Q: What is the target, and where does the antibody sit on it?

A: It is a DUF1871 domain-containing protein from Planctomycetaceae, possibly just one domain of it. The site is mostly helical, with a few loop residues. Every structure and binding outcome here is predicted by computation, and none is measured.

Q: The target sequence is MKLNIENRKYEFVLRSLHERWDPIGIYSEDAPYDEYARYASGVIKLLELGSQVNEIYDYLFSVETLSIGLKGDPKRTLEFAEWIKDSYSDEFK

The starting antibody Fv, heavy chain (HC) and light chain (LC), is VH: EVQLVESGGGLVQPGGSLRLSCAASGFTLASYGMHWVRQAPGKGLEWVASIILVEDNIYYADSVKGRFTISADTSKNTAYLQMNSLRAEDTAVYYCARGLPVIVFDYWGQGTLVTVSS VL: DIQMTQSPSSLSASVGDRVTITCRASQSIDYRLAWYQQKPGKAPKLLIYSATTLQSGVPSRFSGSRSGTDFTLTISSLQPEDFATYYCQQFFNNTATFGQGTKVEIK

Folding the sequences together gives this model.
């Protein structure tokens, strides 16, 4: 398997969105990582820009409420935004 | 605090060109989307163009497609609307607005007036 | 294109009245609808997004609802500061279309 840095970053964020955030609640061990795939690039762009937690949160909450159309869960989405910012930094410093 | 300040409006002849600026402060432009919405005197709101920087997407209303160009300079935290081949029906107050991955507007500027008249 | 038919064009009401404004989409847009308030000489202000979700800082007397392609903005007890024009806006398919607006006048 080819393991360049860009592919590893994409895989990390893609998996995180499905496994740790999952606002729809569709993740299972055998599920494909396709439901949130179109948002992974946006999240990576924010992380690479060094965006603050509130900016990552604003993007994710807008995805949740405006793109997906859920009521939204501010607490879970903020906690995920905090987690992904720290974890991405640790993983790819 | 989030602030948007439009500038560059004025009087221009039909067929002319004008460039509007929207200076953003209180947030990083590159992390959001920027939009232009116009309002002709005494009329309702009309969406014009959007640049959703976080997703690298640009959209235009059919009425301006091919004549207007939205852009941004992230180093200046400023969005722009280049308006070419202006027509009388382009006369309006032009607002810039902030949004995110969809075309919804959570913060607005004060607007700048564009008048297209002989 | 998606057309948004907003009604009424204007209404007069007294302080304390319940006010209802409706917006109909020409096709399904799910819940991808926003409501804005615009006071004379001012920029619009987002009130409600995703048909029913109140924007931060918006008073709880404002609410939104959806039934199919029919959307409703309700002001449960009209206040003097609610004198304004209200617009619905669809955000389906990477476009935006506003309704024609509803002017709310205080009797």
């Amino acid at each position: 398997m080819k393991l360049n840095i860009e592919n590893r970053k994409y895989e990390f964020v893609l998996r995180s969105l499905h496994e740790r955030w999952d606002p729809i609640g569709i993740y299972s061990e055998d599920a494909p990582y396709d439901e949130y795939a179109r948002y992974a690039s946006g999240v990576i762009k924010l992380l690479e820009l060094g965006s603050q937690v509130n900016e990552i949160y604003d993007y994710l909450f807008s995805v949740e409420t405006l793109s997906i159309g859920l009521k939204g869960d501010p607490k879970r989405t903020l906690e995920f935004a905090e987690w992904i910012k720290d974890s991405y930094s640790d993983e790819f410093k | 605090e989030v602030q948007l300040v439009e500038s560059g409006g004025g009087l221009v002849q039909p067929g002319g060109s004008l460039r509007l600026s929207c200076a953003a402060s209180g947030f990083t432009l590159a992390s959001y989307g920027m939009h232009w919405v116009r309002q002709a005197p005494g009329k309702g709101l009309e969406w014009v163009a959007s640049i959703i920087l976080v997703e690298d997407n640009i959209y235009y209303a059919d009425s301006v497609k091919g004549r207007f160009t939205i852009s941004a300079d992230t180093s200046k935290n400023t969005a722009y609307l280049q308006m070419n081949s202006l027509r009388a029906e382009d006369t309006a107050v032009y607002y810039c607005a902030r949004g995110l991955p969809v075309i919804v507007f959570d913060y607005w500027g004060q607007g700048t007036l564009v008048t297209v008249s002989s | 294109d998606i057309q948004m038919t907003q009604s009424p064009s204007s209404l007069s009401a007294s302080v304390g009245d319940r006010v209802t404004i409706t917006c109909r989409a020409s096709q399904s847009i799910d819940y991808r609808l926003a409501w804005y308030q615009q006071k004379p000489g001012k920029a619009p202000k987002l009130l409600i997004y995703s048909a029913t979700t109140l924007q931060s800082g918006v008073p709880s007397r404002f609410s939104g609802s959806r039934s199919g392609t029919d959307f409703t903005l309700t002001i449960s007890s009209l206040q003097p500061e609610d004198f304004a024009t209200y617009y619905c806006q669809q955000f389906f398919n990477n476009t935006a279309t506003f309704g024609q607006g509803t002017k709310v006048e205080i009797k």

Numbering sequentially along each chain, what touches what?

A: The first HC loop meets target S51, E55 and D58. The second reaches target K45, L46 and Y59, and the third lies over Y59, S62 and L66. The LC contacts target T65 to S67. Each mutant is compared with the template, meaning the best design so far.

Q: What does Y to N at LC position 31 do?

A: Predicted binding is unchanged. Neither side chain makes a steady target contact from this spot in the first LC loop. Elsewhere, LC R32 gains a hydrogen bond to the target L66 backbone, and HC E55 stops packing against target Y59. The template stays.

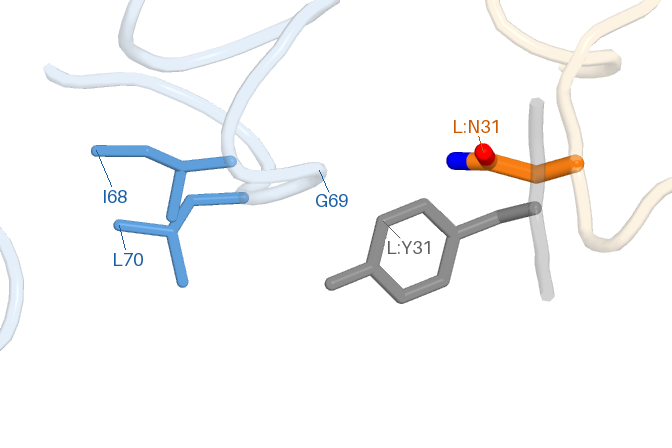
Y to N at LC position 31, with the old side chain gray, the new one orange, and target I68, G69 and L70 blue. Dashes in these pictures mark polar contacts in a single prediction; only those that persist from model to model count as bonds in the text.

Q: And Y to L at the same position?

A: Again, predicted binding is essentially unchanged. Leucine finds no lasting contact either, and the same HC E55 packing is lost. In this template, the position seems indifferent to polar or greasy character.

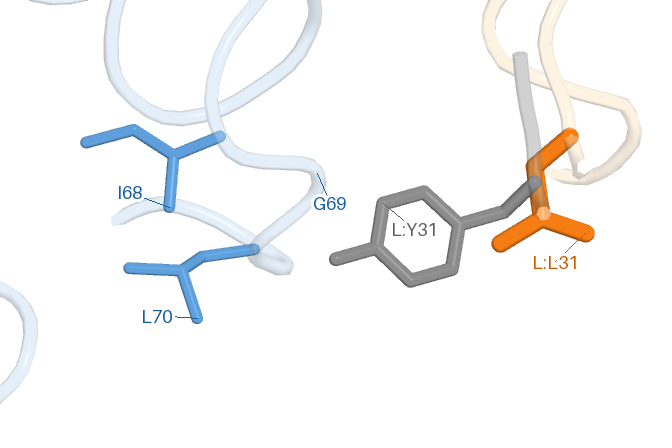
Y to L at LC position 31, with target I68, G69 and L70.

Q: What about V to G at HC position 54?

A: Predicted binding is greatly reduced. The valine, in the second HC loop, rests against target G42, L46 and Y59, while the glycine mutant has no reliable modelled placement. Removing the side chain probably uncovers that hydrophobic patch and loosens the loop.

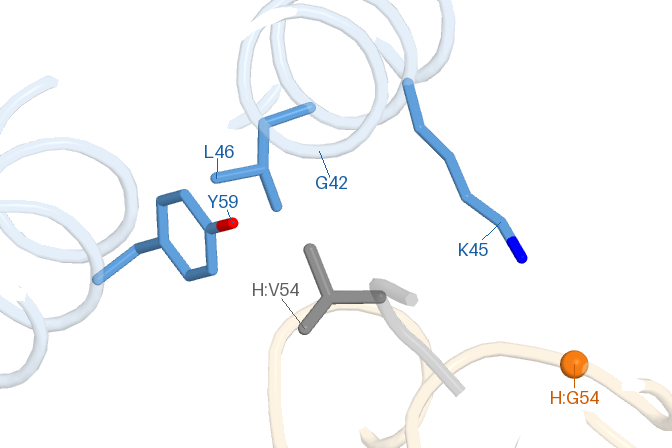
V to G at HC position 54, laid onto the template's pose, with target G42, K45, L46 and Y59.

Q: How does T to S at LC position 53 fare?

A: It improves predicted binding and becomes the template. The threonine, in the second LC loop, only grazes target K71, and serine makes no steady contact. However, LC Y31 gains a hydrogen bond to the target S67 backbone. Dropping a methyl group may let the LC settle differently, so the benefit looks indirect.

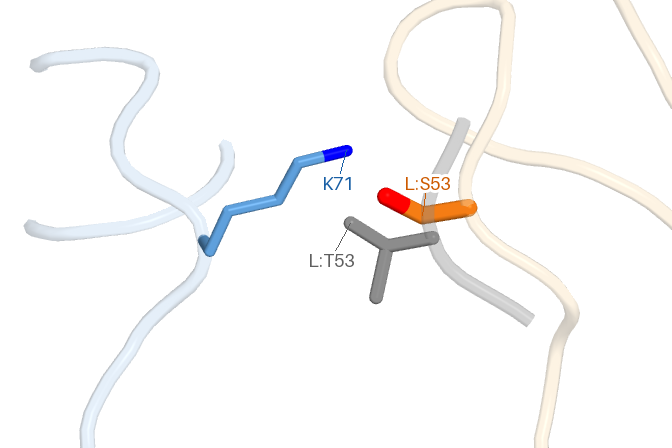
T to S at LC position 53, with target K71.

Q: What follows from R to K at LC position 32?

A: Predicted binding is about unchanged, so arginine stays. From the first LC loop it donates a hydrogen bond to the target S67 backbone, whereas lysine just brushes L66 and S67. That bond seems dispensable when the replacement is also long and positively charged.

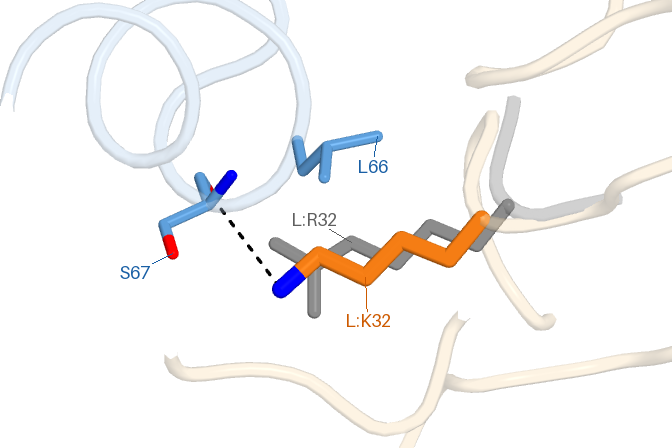
R to K at LC position 32, with target L66 and S67.

Q: And P to N at HC position 101?

A: Predicted binding is improved, and this mutant becomes the template. Proline, in the third HC loop, packs against target Y59 and S62. Asparagine keeps the Y59 contact and hydrogen-bonds to S62 and S67, which plausibly suits these hydroxyl-bearing residues better. LC Y31 also gains a bond to the target L66 backbone, while HC L100 loses touch with Y59.

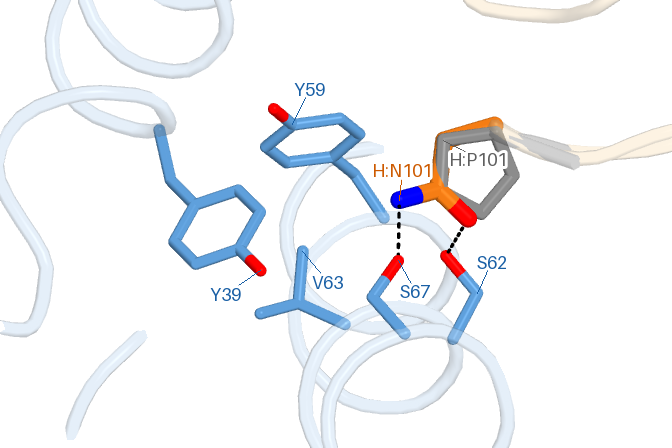
P to N at HC position 101, with target Y59, S62, V63 and S67.

Q: What if that residue goes from N to H?

A: Predicted binding is effectively unchanged, and asparagine is retained. Histidine preserves the Y59 contact and the bonds to target S62 and S67, adding packing against S62 and V63. Meanwhile, LC Y31 loses its bond to target L66 and its hold on I68. The gains and losses may cancel.

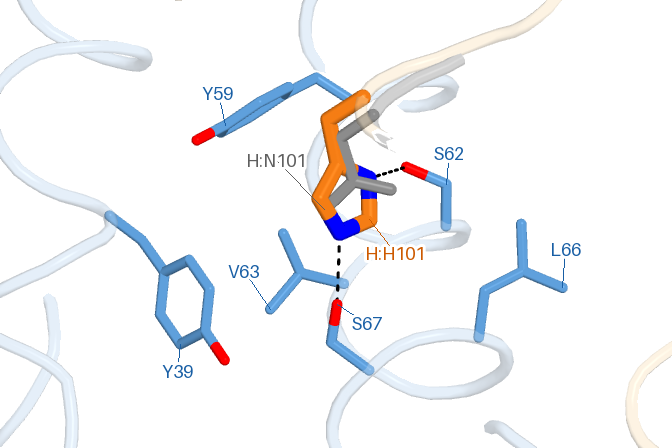
N to H at HC position 101, with target Y59, S62, V63 and S67.

Q: What does S to D at HC position 31 do?

A: It sharply reduces predicted binding. This serine in the first HC loop hydrogen-bonds to target S51 and E55 and packs against the latter. With aspartate, no trustworthy pose emerges. A likely cause is that a small hydrogen-bond donor gives way to a negative charge beside the target's glutamate.

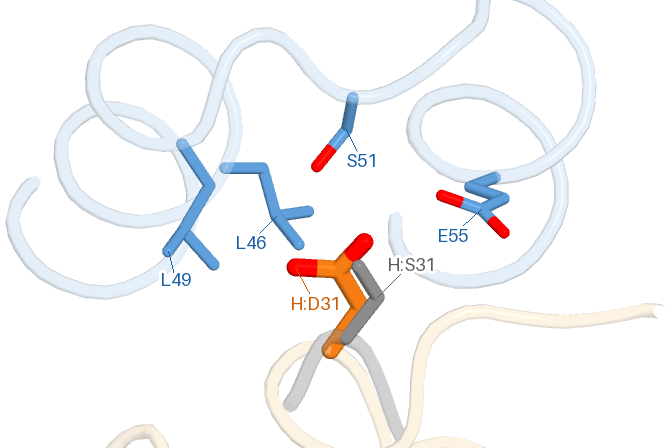
S to D at HC position 31, laid onto the template's pose, with target L46, L49, S51 and E55.

Q: And L to S at HC position 53?

A: Here predicted binding is greatly reduced, and the complex cannot be modelled with confidence. The leucine bonds to target K45 through its backbone, which serine could also do, so the contacts do not explain the loss. Its side chain may support the second HC loop.

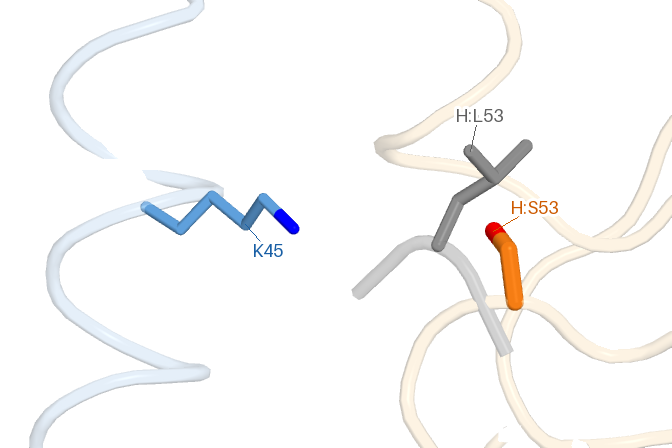
L to S at HC position 53, with target K45.

Q: How about R to L at LC position 32?

A: Predicted binding is much reduced. Arginine's bond to the target S67 backbone is impossible for a leucine side chain, and the mutant finds no dependable pose. Since lysine is tolerated without that bond, the missing charge or polar reach is the likelier problem.

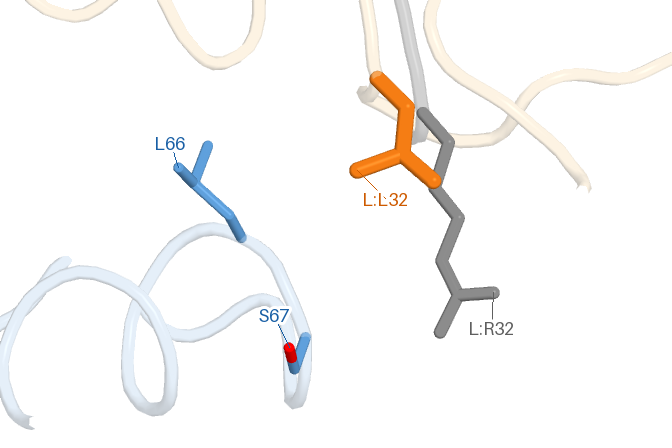
R to L at LC position 32, with target L66 and S67.

Q: What comes of V to L at HC position 102?

A: The mutation greatly reduces predicted binding. Valine, in the third HC loop, packs against target L66, and leucine touches both L66 and S67. But HC E55 loses its packing on target Y59, and LC Y31 its bond to the I68 backbone. The larger side chain may crowd a snug spot.

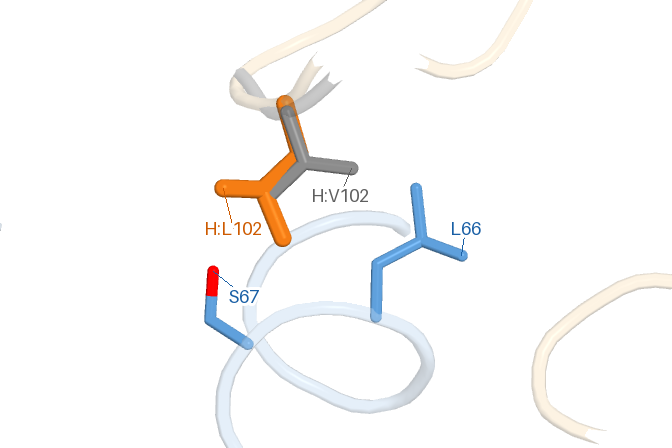
V to L at HC position 102, with target L66 and S67.

Q: And S to I at HC position 31?

A: Predicted binding is heavily reduced. Isoleucine packs against target L46 and E55 but gives up serine's hydrogen bonds to S51 and E55. Nearby, HC T28 and Y32 also lose contacts with target E55. Together with the aspartate result, this suggests a need for a small, neutral hydrogen-bond donor.

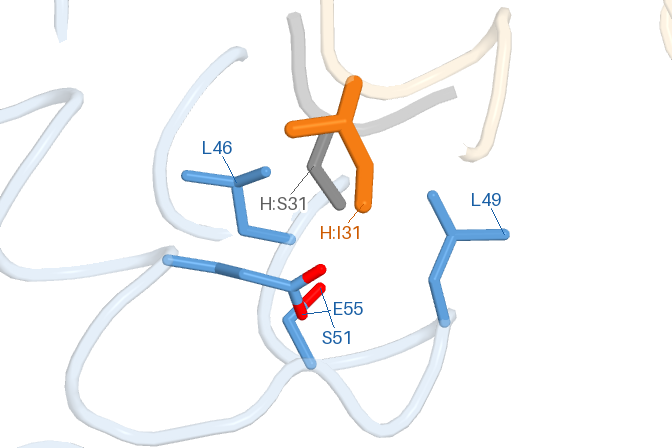
S to I at HC position 31, with target L46, L49, S51 and E55.

Q: What about F to H at LC position 91?

A: That reduces predicted binding. Phenylalanine, in the third LC loop, packs against target L66, which histidine hardly reaches. LC Y31 loses contacts with target L66 and I68, and LC T52 a bond to K71. A smaller, more polar ring is probably a poorer partner for leucine.

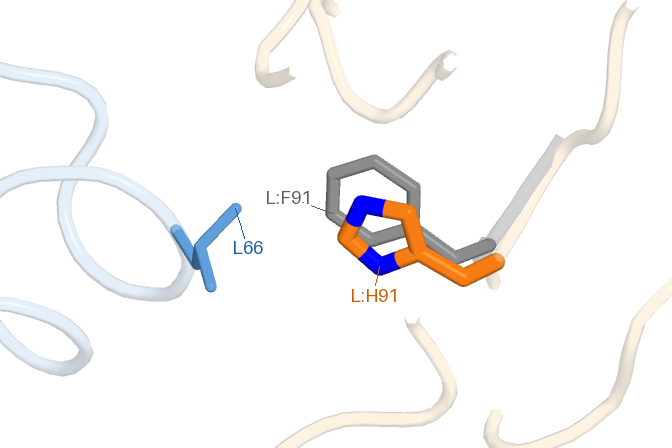
F to H at LC position 91, with target L66.

Q: And N to R at HC position 101?

A: Predicted binding is reduced. Arginine keeps the Y59 contact and S67 bond and extends to target Y39 and V63, but loses the bond to S62. LC Y31 sheds backbone bonds as well. Asparagine and histidine both bond to S62 and S67 together, which may matter more than reach.

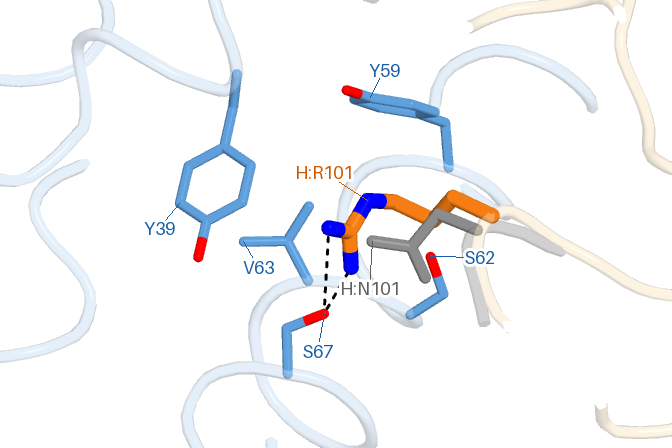
N to R at HC position 101, with target Y39, Y59, S62, V63 and S67.

Q: How does F to L at LC position 91 do?

A: Predicted binding is greatly reduced, a larger drop than with histidine. Leucine still packs against target L66, yet HC T28 and S31 lose their distant bonds to target E55. The local contacts do not explain this, though a flat aromatic ring may help position the chains against each other.

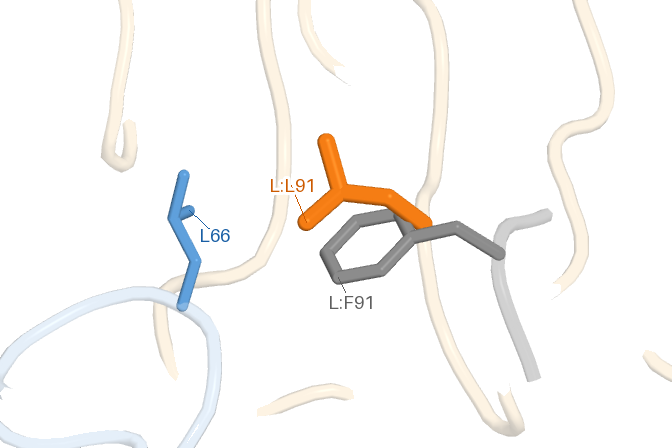
F to L at LC position 91, with target L66.

Q: What about S to D at LC position 50?

A: It strongly reduces predicted binding. Serine, in the second LC loop, hydrogen-bonds to the target T65 backbone, while aspartate only skims T65 and L66. LC Y31 loses backbone bonds too, and HC V54 leaves target L46. The likely reason is that a carboxylate cannot donate to a backbone carbonyl.

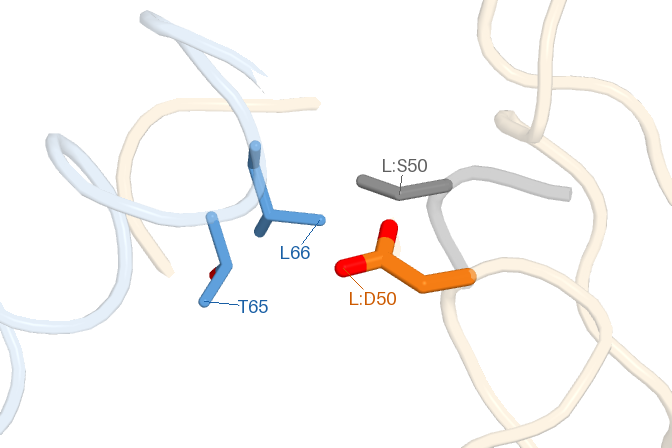
S to D at LC position 50, with target T65 and L66.

Q: And L to V at HC position 100?

A: Predicted binding is greatly improved, making this the template. Leucine, in the third HC loop, packs against target D58 and S62, whereas valine packs against Y59 and S62. LC T52 loses its bond to target K71. The shorter side chain probably fits the helix better, trading a charged neighbor for an aromatic one.

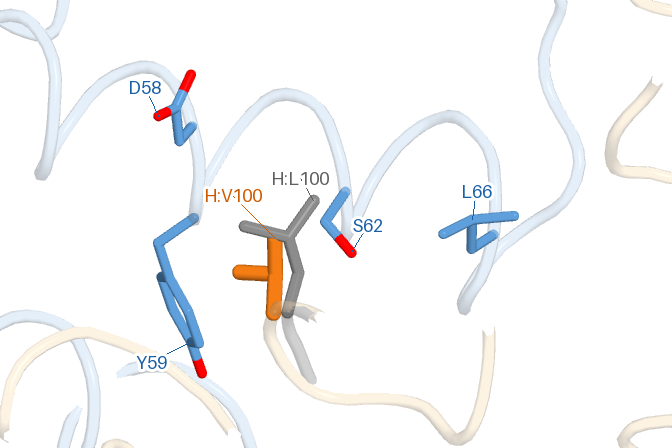
L to V at HC position 100, with target D58, Y59, S62 and L66.

Q: What does Y to Q at LC position 31 do?

A: It leaves predicted binding about unchanged, so tyrosine stays. By now the tyrosine bonds to the backbone of target L66, S67 and G69 and packs against L66, I68 and G69. Glutamine merely packs against G69. The contacts do not explain this tolerance, but it matches the earlier mutants here.

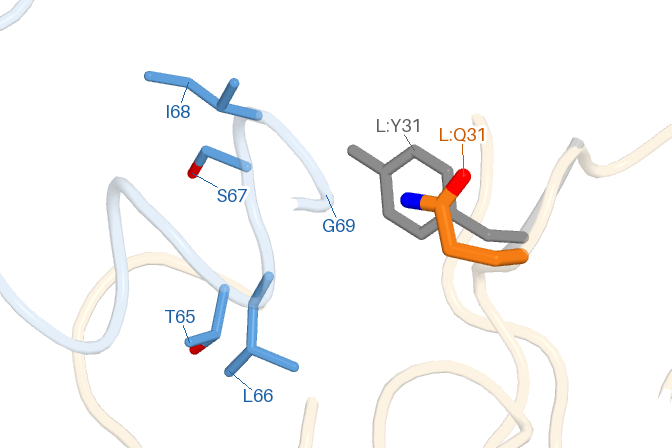
Y to Q at LC position 31, with target L66, S67, I68 and G69.

Q: Which design is best overall?

A: The one combining T to S at LC position 53, P to N at HC position 101 and L to V at HC position 100. Its predicted binding is greatly improved over the start, and its interface is modelled with confidence.

Its sequence is VH: EVQLVESGGGLVQPGGSLRLSCAASGFTLASYGMHWVRQAPGKGLEWVASIILVEDNIYYADSVKGRFTISADTSKNTAYLQMNSLRAEDTAVYYCARGVNVIVFDYWGQGTLVTVSS VL: DIQMTQSPSSLSASVGDRVTITCRASQSIDYRLAWYQQKPGKAPKLLIYSATSLQSGVPSRFSGSRSGTDFTLTISSLQPEDFATYYCQQFFNNTATFGQGTKVEIK

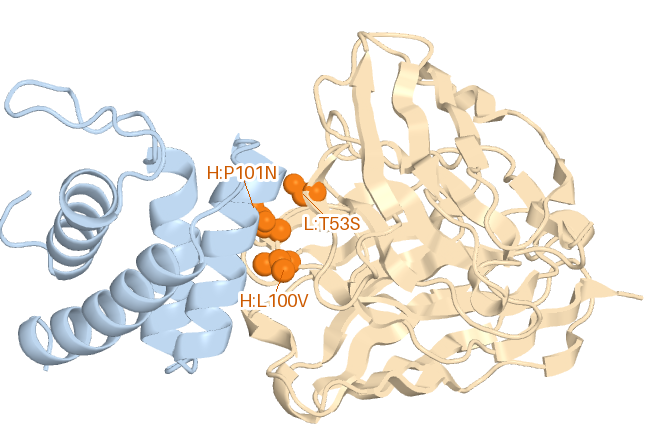
The whole final complex, with the target pale blue, the binder pale orange, and side chains that differ from the start as orange spheres.

Q: So what does this target want from a binder?

A: The predictions favor closely fitted hydrophobic side chains: valine at HC 54 against target L46 and Y59, valine at HC 100 against Y59 and S62, and valine at HC 102 with phenylalanine at LC 91 against L66. Leucine is also favored at HC 53.

Among polar residues, they favor asparagine or histidine at HC 101 for target S62 and S67, serine at HC 31 for S51 and E55, and serine at LC 50 for the T65 backbone. LC 32 suits arginine or lysine, LC 53 prefers serine to threonine, and LC 31 is tolerant.

They disfavor aspartate at HC 31 or LC 50, extra bulk at HC 31 or 102, arginine at HC 101, leucine at LC 32, replacing the LC 91 phenylalanine, and shrinking HC 53 or 54.